Engineer: How does a nanobody cover a surface where oily side chains lie beside charged ones, when burying the first risks stripping water from the second? The target is an archaeal protein containing a methylated-DNA-[protein]-cysteine S-methyltransferase DNA binding domain.

Its sequence is: MKHKTQFERDVLVATYRIPKGKLSTYKRIAMKIGRPKAYRAVANALHKNPLWPIIPCHRVVSSDGSFSGPKKGANARRNSLEKEGIPIIDGKAKITSQTLF

The starting nanobody is: EVQLVESGGRLVRTGGSLRLSCAASGFTSNTFFVGWFRQAPGKEREVVAAILLIIGFLWHADFVKGRFTISRDNAKNTVYLQMNSLKPEDTAVYYCAAVSRVSSSSSEYKFYWGQGTQVTVSS

The two are predicted to dock like this:
């Protein structure tokens, strides 16, 4: 089992790699780092991200495109992602094969 | 303990160049970020450039991309910000900052700040 510090590093690295104009999901990040069942822990790690916008946690959404967490932070992330060109439909990010990282 | 001391801020003309230095000590394996922030009068502090020590990647904000370059000299424990093609809107106090995890088993982070160095870009 990976150390807590290593898990958080893996999450931050995978998130860092998401380019502007793209997005990913907590579940997809969990799969990329070899922890496919740990998507809640991925979300928690990104919620505590002290390096926004350098680590672009706003580019990671729930699998249905929704923005998790407290309303204020969720609104900020939605606004940032929309400014980067991801369509927001009914409060959710539109996930397509062209934008999914 | 992490200690950061900036130097090199001064008055320069538009289009000029300047290199800021940050003497940085006390980094541990829990120190995973060092970088430059700036604060212009009446504005909020904003991140300019950073080194993600965990993975060795360099990051630059879009508003300075192509003009500013962050680097580090490990032998001197010094972080630099090379600023080229300076504009009046780059006028600000520039701060060196670092982020460390509180402990290897914690998910909490602590920010460390330098005293700041003034950069003024004139017409």
């Amino acid at each position: 089992m990976k150390h807590k510090t290593q898990f958080e590093r893996d999450v931050l690295v995978a998130t860092y790699r998401i380019p502007k104009g793209k997005l990913s999901t907590y579940k997809r990040i969990a799969m990329k780092i070899g922890r496919p069942k740990a998507y809640r822990a991925v979300a928690n790690a990104l919620h505590k991200n002290p390096l926004w916008p350098i680590i672009p946690c706003h580019r990671v959404v729930s699998s249905d495109g929704s923005f998790s967490g407290p309303k204020k932070g969720a609104n900020a992330r939605r606004n940032s992602l929309e400014k980067e060109g991801i369509p927001i439909i009914d409060g959710k990010a539109k996930i397509t094969s062209q934008t999914l990282f | 303990e992490v200690q950061l001391v900036e130097s090199g801020g001064r008055l320069v003309r538009t289009g000029g160049s300047l290199r800021l230095s940050c003497a940085a000590s006390g980094f541990t394996s829990n120190t995973f970020f060092v970088g430059w922030f700036r604060q212009a009068p009446g504005k909020e502090r904003e991140v300019v450039a950073a080194i993600l020590l965990i993975i060795g990647f360099l990051w630059h904000a879009d508003f300075v991309k192509g003009r500013f370059t962050i680097s580090r000299d490990n032998a001197k424990n010094t972080v630099y910000l090379q600023m080229n093609s300076l504009k009046p809107e780059d006028t600000a106090v520039y701060y060196c900052a670092a982020v460390s995890r509180v402990s290897s088993s914690s998910s909490e982070y602590k920010f460390y700040w330098g005293q700041g160095t003034q950069v003024t870009v004139s017409s």

Analyst: The structures and binding effects discussed here are inferred by computation, not observed. Numbering runs sequentially along each chain, without an antibody scheme. Every replacement is in the binder, and each trial is compared with the current lead, the best design so far.

Engineer: The first trial pairs S104T and Y109T in CDR3. Ser104 grazes target Thr5, and Tyr109 rests on target Pro50. What happens?

Analyst: The variant is a poorer predicted binder, with no reliable placement on the target. Losing the ring against proline may be responsible, but the replacements are not separated.

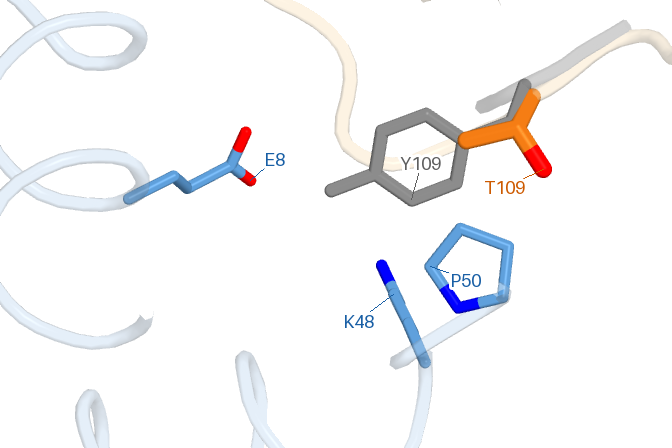
Y109T near target Glu8, Lys48 and Pro50, with the variant laid onto the earlier pose, the old side chain gray, the new one orange and the target blue. Here and below, any dashes link polar atoms that lie close in one sampled model; some don't hold up in repeat predictions, and the text doesn't count them.

Engineer: What about L58F in CDR2, where leucine only brushes target Tyr16?

Analyst: It is predicted to be tolerated, and the current lead stays. Phenylalanine is just as marginal to Tyr16, which suggests a peripheral position.

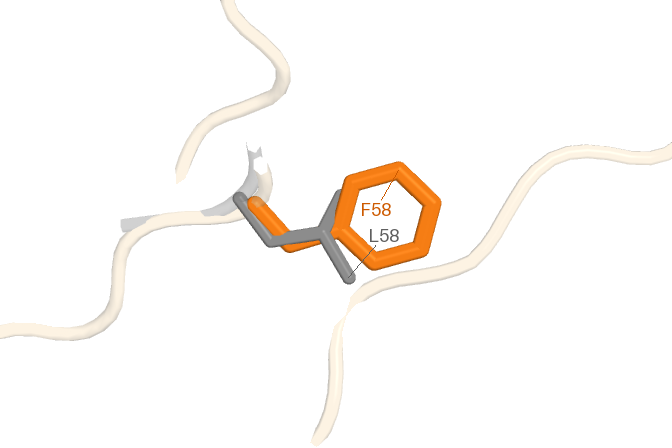
L58F, with no target residue close enough to be drawn.

Engineer: Also in CDR2, binder Ile54 lies against target Arg9. How does I54F fare?

Analyst: It gives a predicted gain and is carried forward. Phe54 reaches target Arg9, Leu12 and Val13, so the larger ring probably covers more nonpolar helix surface. Binder Phe32 and Val47 also pick up target Pro50 and Pro53, respectively.

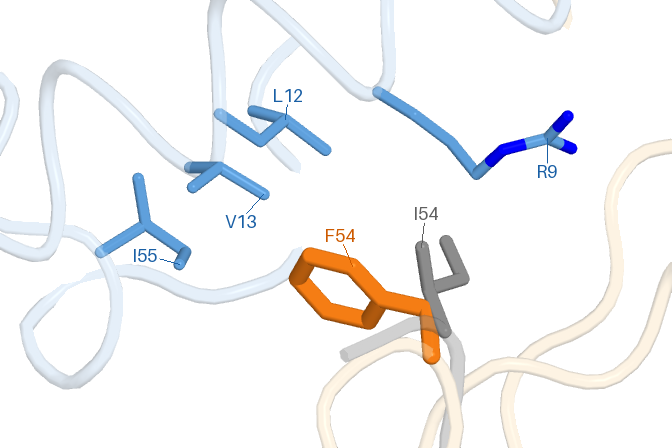
I54F beside target Arg9, Leu12, Val13 and Ile55.

Engineer: And I55D with Y109R? Binder Ile55 touches target Tyr16, while Tyr109 touches target Pro50.

Analyst: That is a predicted loss, and the binding geometry becomes uncertain. Both replacements put charge where there was nonpolar contact, so either could be costly.

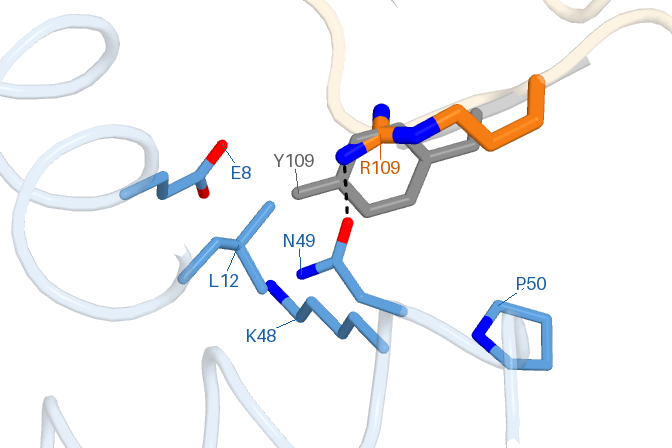
Y109R near target Glu8, Lys48 and Pro50.

Engineer: In CDR3, Arg101 forms a salt bridge with target Glu8, and Ser107 hydrogen-bonds to target Lys48. What do R101Y and S107Y do?

Analyst: Predicted binding is about level, so neither is kept. Tyr101 meets target Thr5 and Arg9, and Tyr107 meets target Lys4, Glu8 and Lys48. The added packing may offset the lost polar bonds and binder Phe32's lost contact with Pro50.

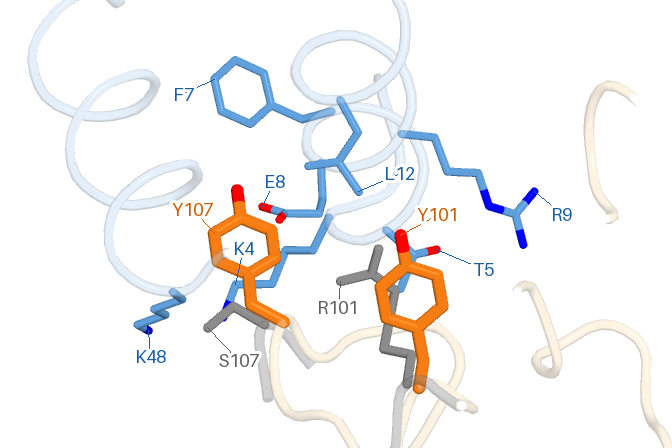
S107Y and R101Y among target Lys4, Thr5, Glu8, Arg9 and Lys48.

Engineer: Suppose that serine by Lys48 takes S107T, together with S105G, where Ser105 skims target Lys2 and Lys4?

Analyst: The pair is predicted to be neutral and is not adopted. Thr107 keeps the hydrogen bond, presumably through its hydroxyl, and adds contact with target Glu8. Gly105 stays marginal, and binder Ser104 loses a backbone hydrogen bond to target Thr5.

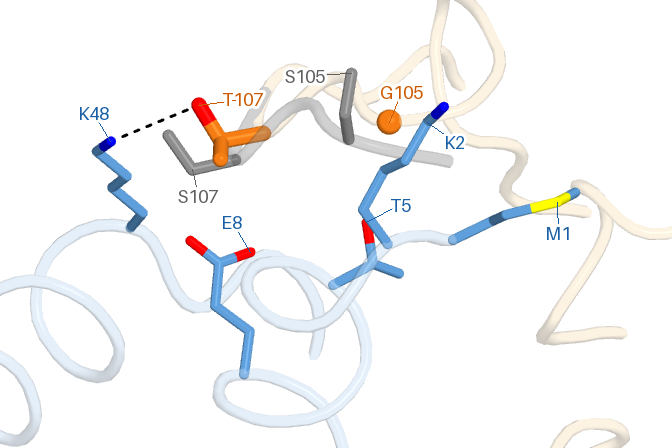
S107T and S105G near target Met1, Lys2, Thr5, Glu8 and Lys48.

Engineer: Trp59 in CDR2 covers target Pro53 and Ile54. What follows from W59Q?

Analyst: It is predicted to be damaging. Glutamine touches target Tyr16 and Ile54 but leaves Pro53, and binder Leu52 loses target Ile54. A broad ring seems to suit this oily loop better, despite a new backbone hydrogen bond from binder Ser29 to target Arg9.

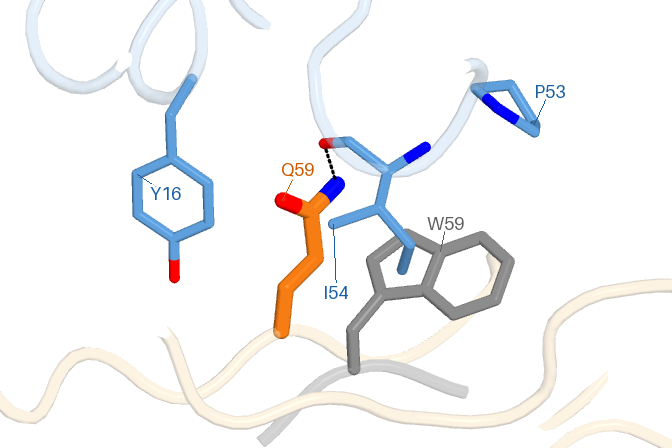
W59Q beside target Tyr16, Pro53 and Ile54.

Engineer: How about R101N and F111M, changing the salt bridge to target Glu8 and a CDR3 ring on target Pro50?

Analyst: Together they are predicted to be tolerated, without displacing the current lead. Asn101 touches target Thr5 and hydrogen-bonds to Arg9, while Met111 has no lasting contact. Binder Phe32 and Phe57 gain target Arg9 and Arg17, as Leu52 loses target Ile54. These exchanges may roughly cancel.

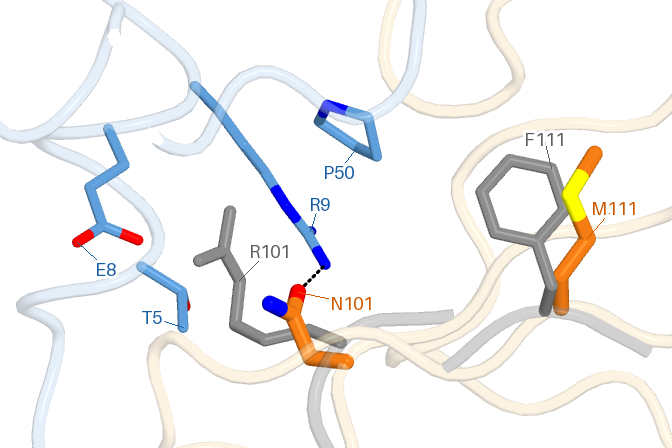
R101N and F111M with target Thr5, Glu8, Arg9 and Pro50.

Engineer: Phe32 in CDR1 sits against target Pro50 and Leu51, and Phe57 in CDR2 against target Tyr16. What of F32L with F57D?

Analyst: This is a far better predicted binder and becomes the current lead. Leu32 makes no persistent contact, while Asp57 stays against Tyr16 and adds a hydrogen bond. Binder Phe54 gains target Leu51, and Ser107 settles against target Lys48. A carboxylate is a plausible partner for tyrosine's hydroxyl, but the credit cannot be divided.

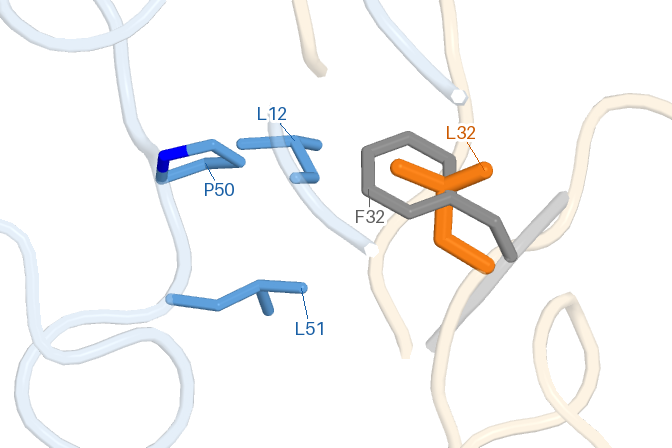
F32L near target Leu12, Pro50 and Leu51.

Engineer: Take I55V with S104G. Binder Ile55 contacts target Val13 and Tyr16, and the Ser104 backbone hydrogen-bonds to target Thr5.

Analyst: The result is a predicted loss. Valine keeps both partners, but Gly104 disengages and binder Arg101 loses its salt bridge. A looser CDR3 or thinner packing by valine could explain it.

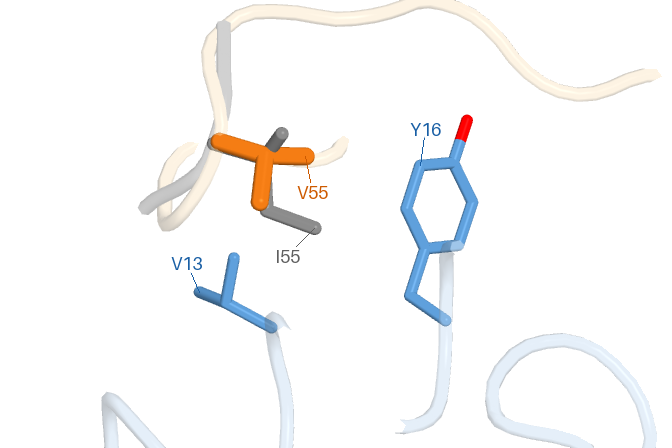
I55V beside target Val13 and Tyr16.

Engineer: What if that serine by Thr5 takes S104R, alongside F33W in CDR1, where Phe33 touches target Leu51 and Ile54?

Analyst: The combination is predicted to be damaging. Trp33 retains only Leu51, and Arg104 grazes Thr5 without the hydrogen bond. Either larger side chain may fit awkwardly.

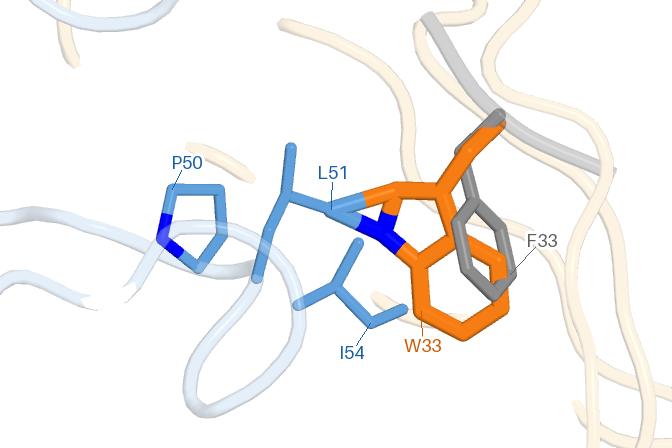
F33W beside target Pro50, Leu51 and Ile54.

Engineer: Now I55V comes with S107G. The isoleucine lies on target Val13 and Tyr16, the serine on target Lys48.

Analyst: That makes a poorer predicted binder. Val55 keeps its partners, Gly107 scarcely reaches the target, and binder Phe54 loses Leu51 while Ser104 loses its Thr5 bond. Both valine variants lose, hinting that isoleucine's extra carbon matters, though both also introduce a glycine.

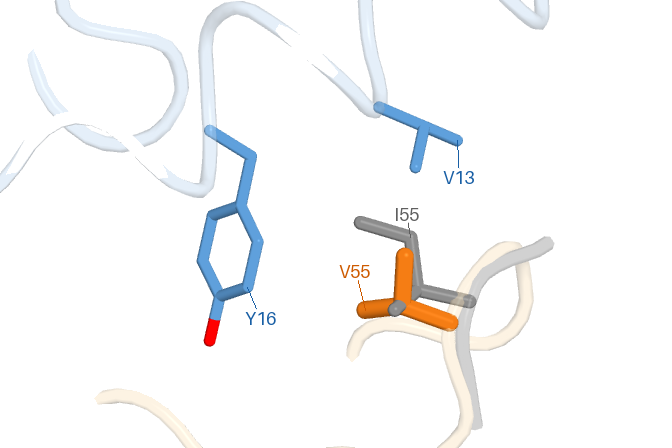
I55V with target Val13 and Tyr16.

Engineer: And F33V with D57F? Phe33 spans target Leu51 and Ile54, and Asp57 hydrogen-bonds to target Tyr16.

Analyst: A predicted loss follows. Val33 reaches only Leu51, Phe57 touches Tyr16 without the bond, and binder Phe54 loses Leu51. This fits a useful role for aspartate without isolating it.

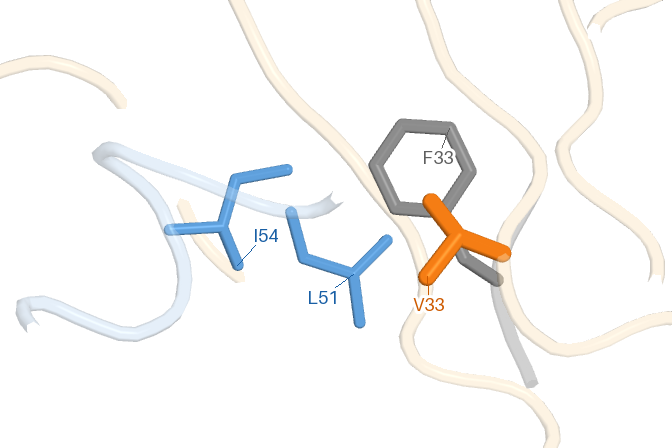
F33V near target Leu51 and Ile54.

Engineer: What about F33A at that same ring, with S107Y at the serine against target Lys48?

Analyst: The pair is predicted to be advantageous, and both enter the current lead. Ala33 hardly reaches Leu51, but Tyr107 spreads over target Glu8, Asn44, Ala45 and Lys48. Binder Tyr109 gains a hydrogen bond to Glu8, and Ser104 now bonds to Thr5 through its side chain. Wider helix coverage may outweigh reduced loop contact, although S107Y was part of a neutral pair earlier, so context may matter.

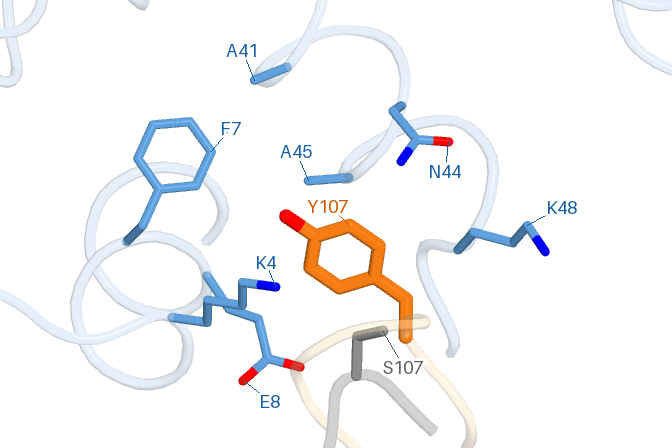
S107Y among target Lys4, Phe7, Glu8, Ala41, Asn44, Ala45 and Lys48.

Engineer: In CDR3, Val99 contacts target Leu51 and Ser106 brushes target Lys48. How do V99Y and S106D fare?

Analyst: They are predicted to be damaging. Tyr99 touches target Pro50 and Leu51, Asp106 finds no stable partner, and the binder shifts, losing the Arg101 salt bridge and hydrogen bonds to target Arg9 and Thr5. Tyrosine's bulk may push it out of position.

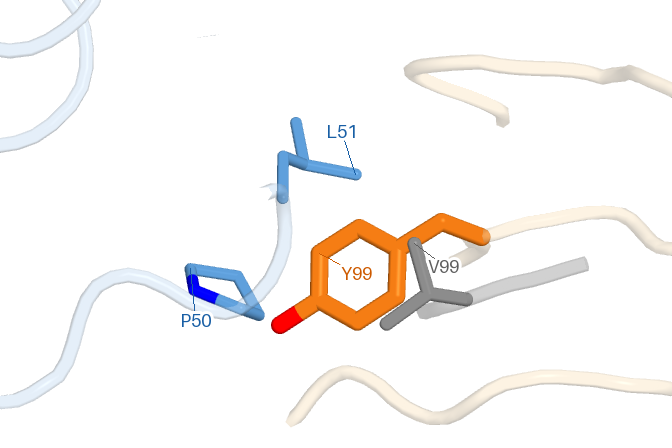
V99Y beside target Pro50 and Leu51.

Engineer: Consider S104F and S106P. Ser104 touches target Lys4 and bonds to Thr5, while Ser106 is at the edge of target Lys48.

Analyst: Predicted binding is essentially unchanged, as is the current lead. Phe104 only skims target Met1, while Pro106 takes up Lys4. Proline may compensate through that contact or by stiffening the loop.

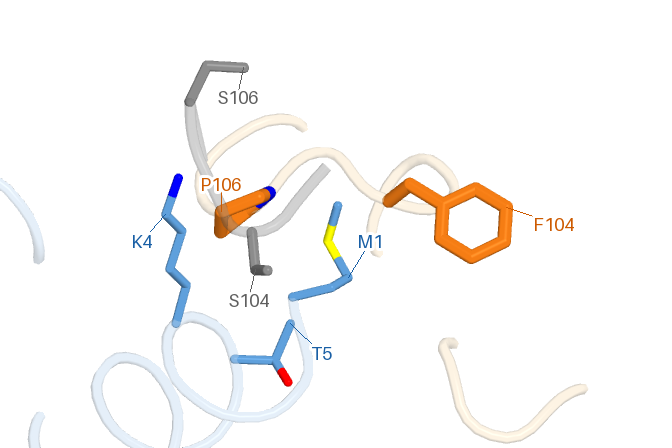
S104F and S106P near target Met1, Lys4 and Thr5, with the old binder laid onto the new pose.

Engineer: What about R101K with Y109W? Arg101 pairs with target Glu8, while Tyr109 bonds to Glu8 and lies against it, Lys48 and Pro50.

Analyst: The variant is a poorer predicted binder. Lys101 preserves the salt bridge and bonds to target Thr5, but Trp109 keeps only Pro50. Binder Phe54 and Ser104 lose hydrogen bonds, and Asp57 its packing on Tyr16. Preserving charge and aromatic character is apparently insufficient.

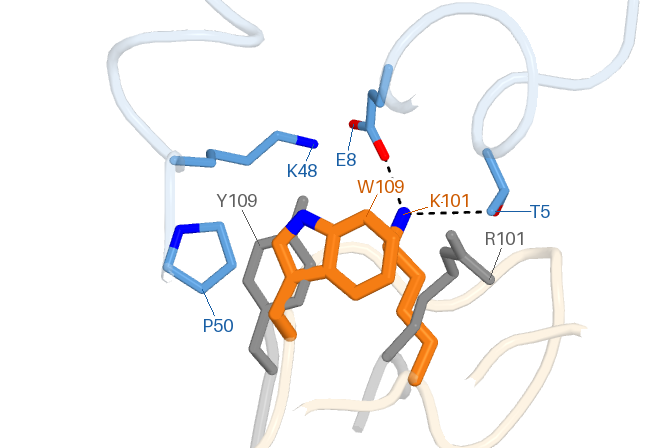
Y109W and R101K with target Thr5, Glu8, Lys48 and Pro50.

Engineer: And Y109R at that tyrosine, with L52V in CDR2, where Leu52 spans target Tyr16 and Ile54?

Analyst: That brings a large predicted loss. Val52 scarcely reaches either partner, and Arg109 retains only target Pro50. Weakening two separate patches may explain the size.

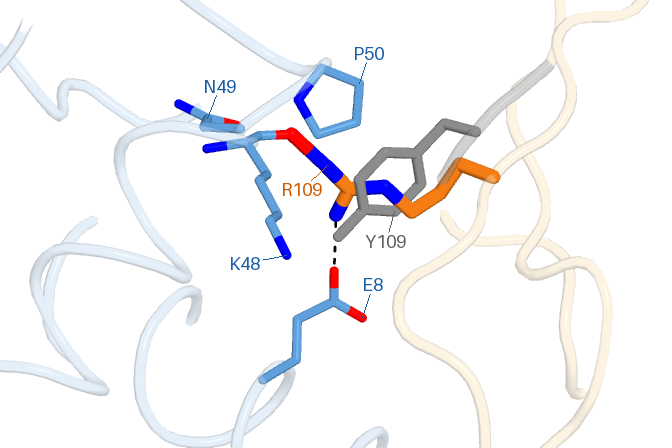
Y109R beside target Glu8, Lys48, Asn49 and Pro50.

Engineer: What does Y109W do alone, given tyrosine's contacts with target Glu8, Lys48 and Pro50?

Analyst: It is predicted to be damaging. Tryptophan touches Glu8 and Pro50 and bonds to the Lys48 backbone, but the Glu8 hydrogen bond disappears. Binder Ser104 loses Thr5, and Asp57 its packing on Tyr16. Tyrosine's size and hydroxyl probably suit this junction better.

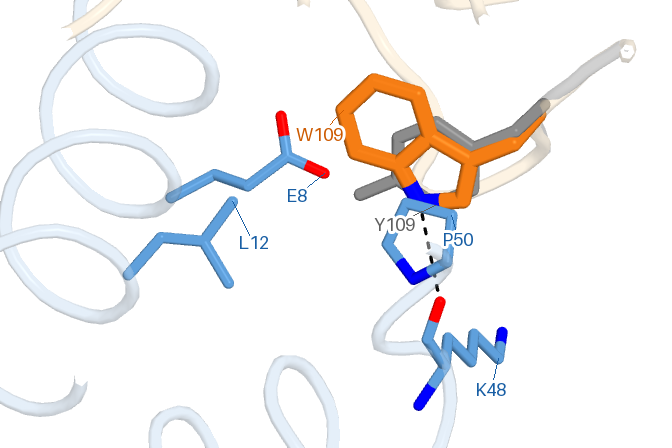
Y109W among target Glu8, Leu12, Lys48 and Pro50.

Engineer: Which design is best overall?

Analyst: The one carrying F32L, F33A, I54F, F57D and S107Y. It is a far better predicted binder than the start, with a confidently modelled interface.

Its sequence is: EVQLVESGGRLVRTGGSLRLSCAASGFTSNTLAVGWFRQAPGKEREVVAAILLFIGDLWHADFVKGRFTISRDNAKNTVYLQMNSLKPEDTAVYYCAAVSRVSSSSYEYKFYWGQGTQVTVSS

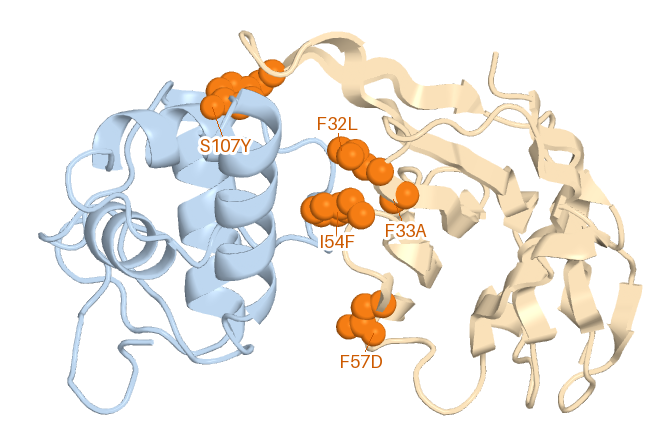
The final complex, with the target pale blue, the binder pale orange and side chains that differ from the start as orange spheres.

Engineer: What does this target want from a binder?

Analyst: The predictions favor nonpolar coverage with well-placed polar partners. Single replacements give the clearest support to binder Phe54 against target Arg9, Leu12 and Leu51, Trp59 against target Ile54, and Tyr109 linking target Glu8, Lys48 and Pro50.

Paired replacements suggest keeping the full reach of binder Leu52 and Ile55 around target Tyr16, a hydrogen-bond acceptor at 57, a compact Val99, and Tyr107 across the helices, accompanied by Leu32 and Ala33. Binder Arg101 and framework Asp62 form modelled salt bridges with target Glu8 and Lys20, though Arg101 appears replaceable when other contacts compensate.

The predictions disfavor glutamine at 59 and tryptophan at 109. Less certainly, they argue against threonine or arginine at 109, shorter side chains at 52 and 55, charge at 55, bulk at 99, and glycine at 104 or 107.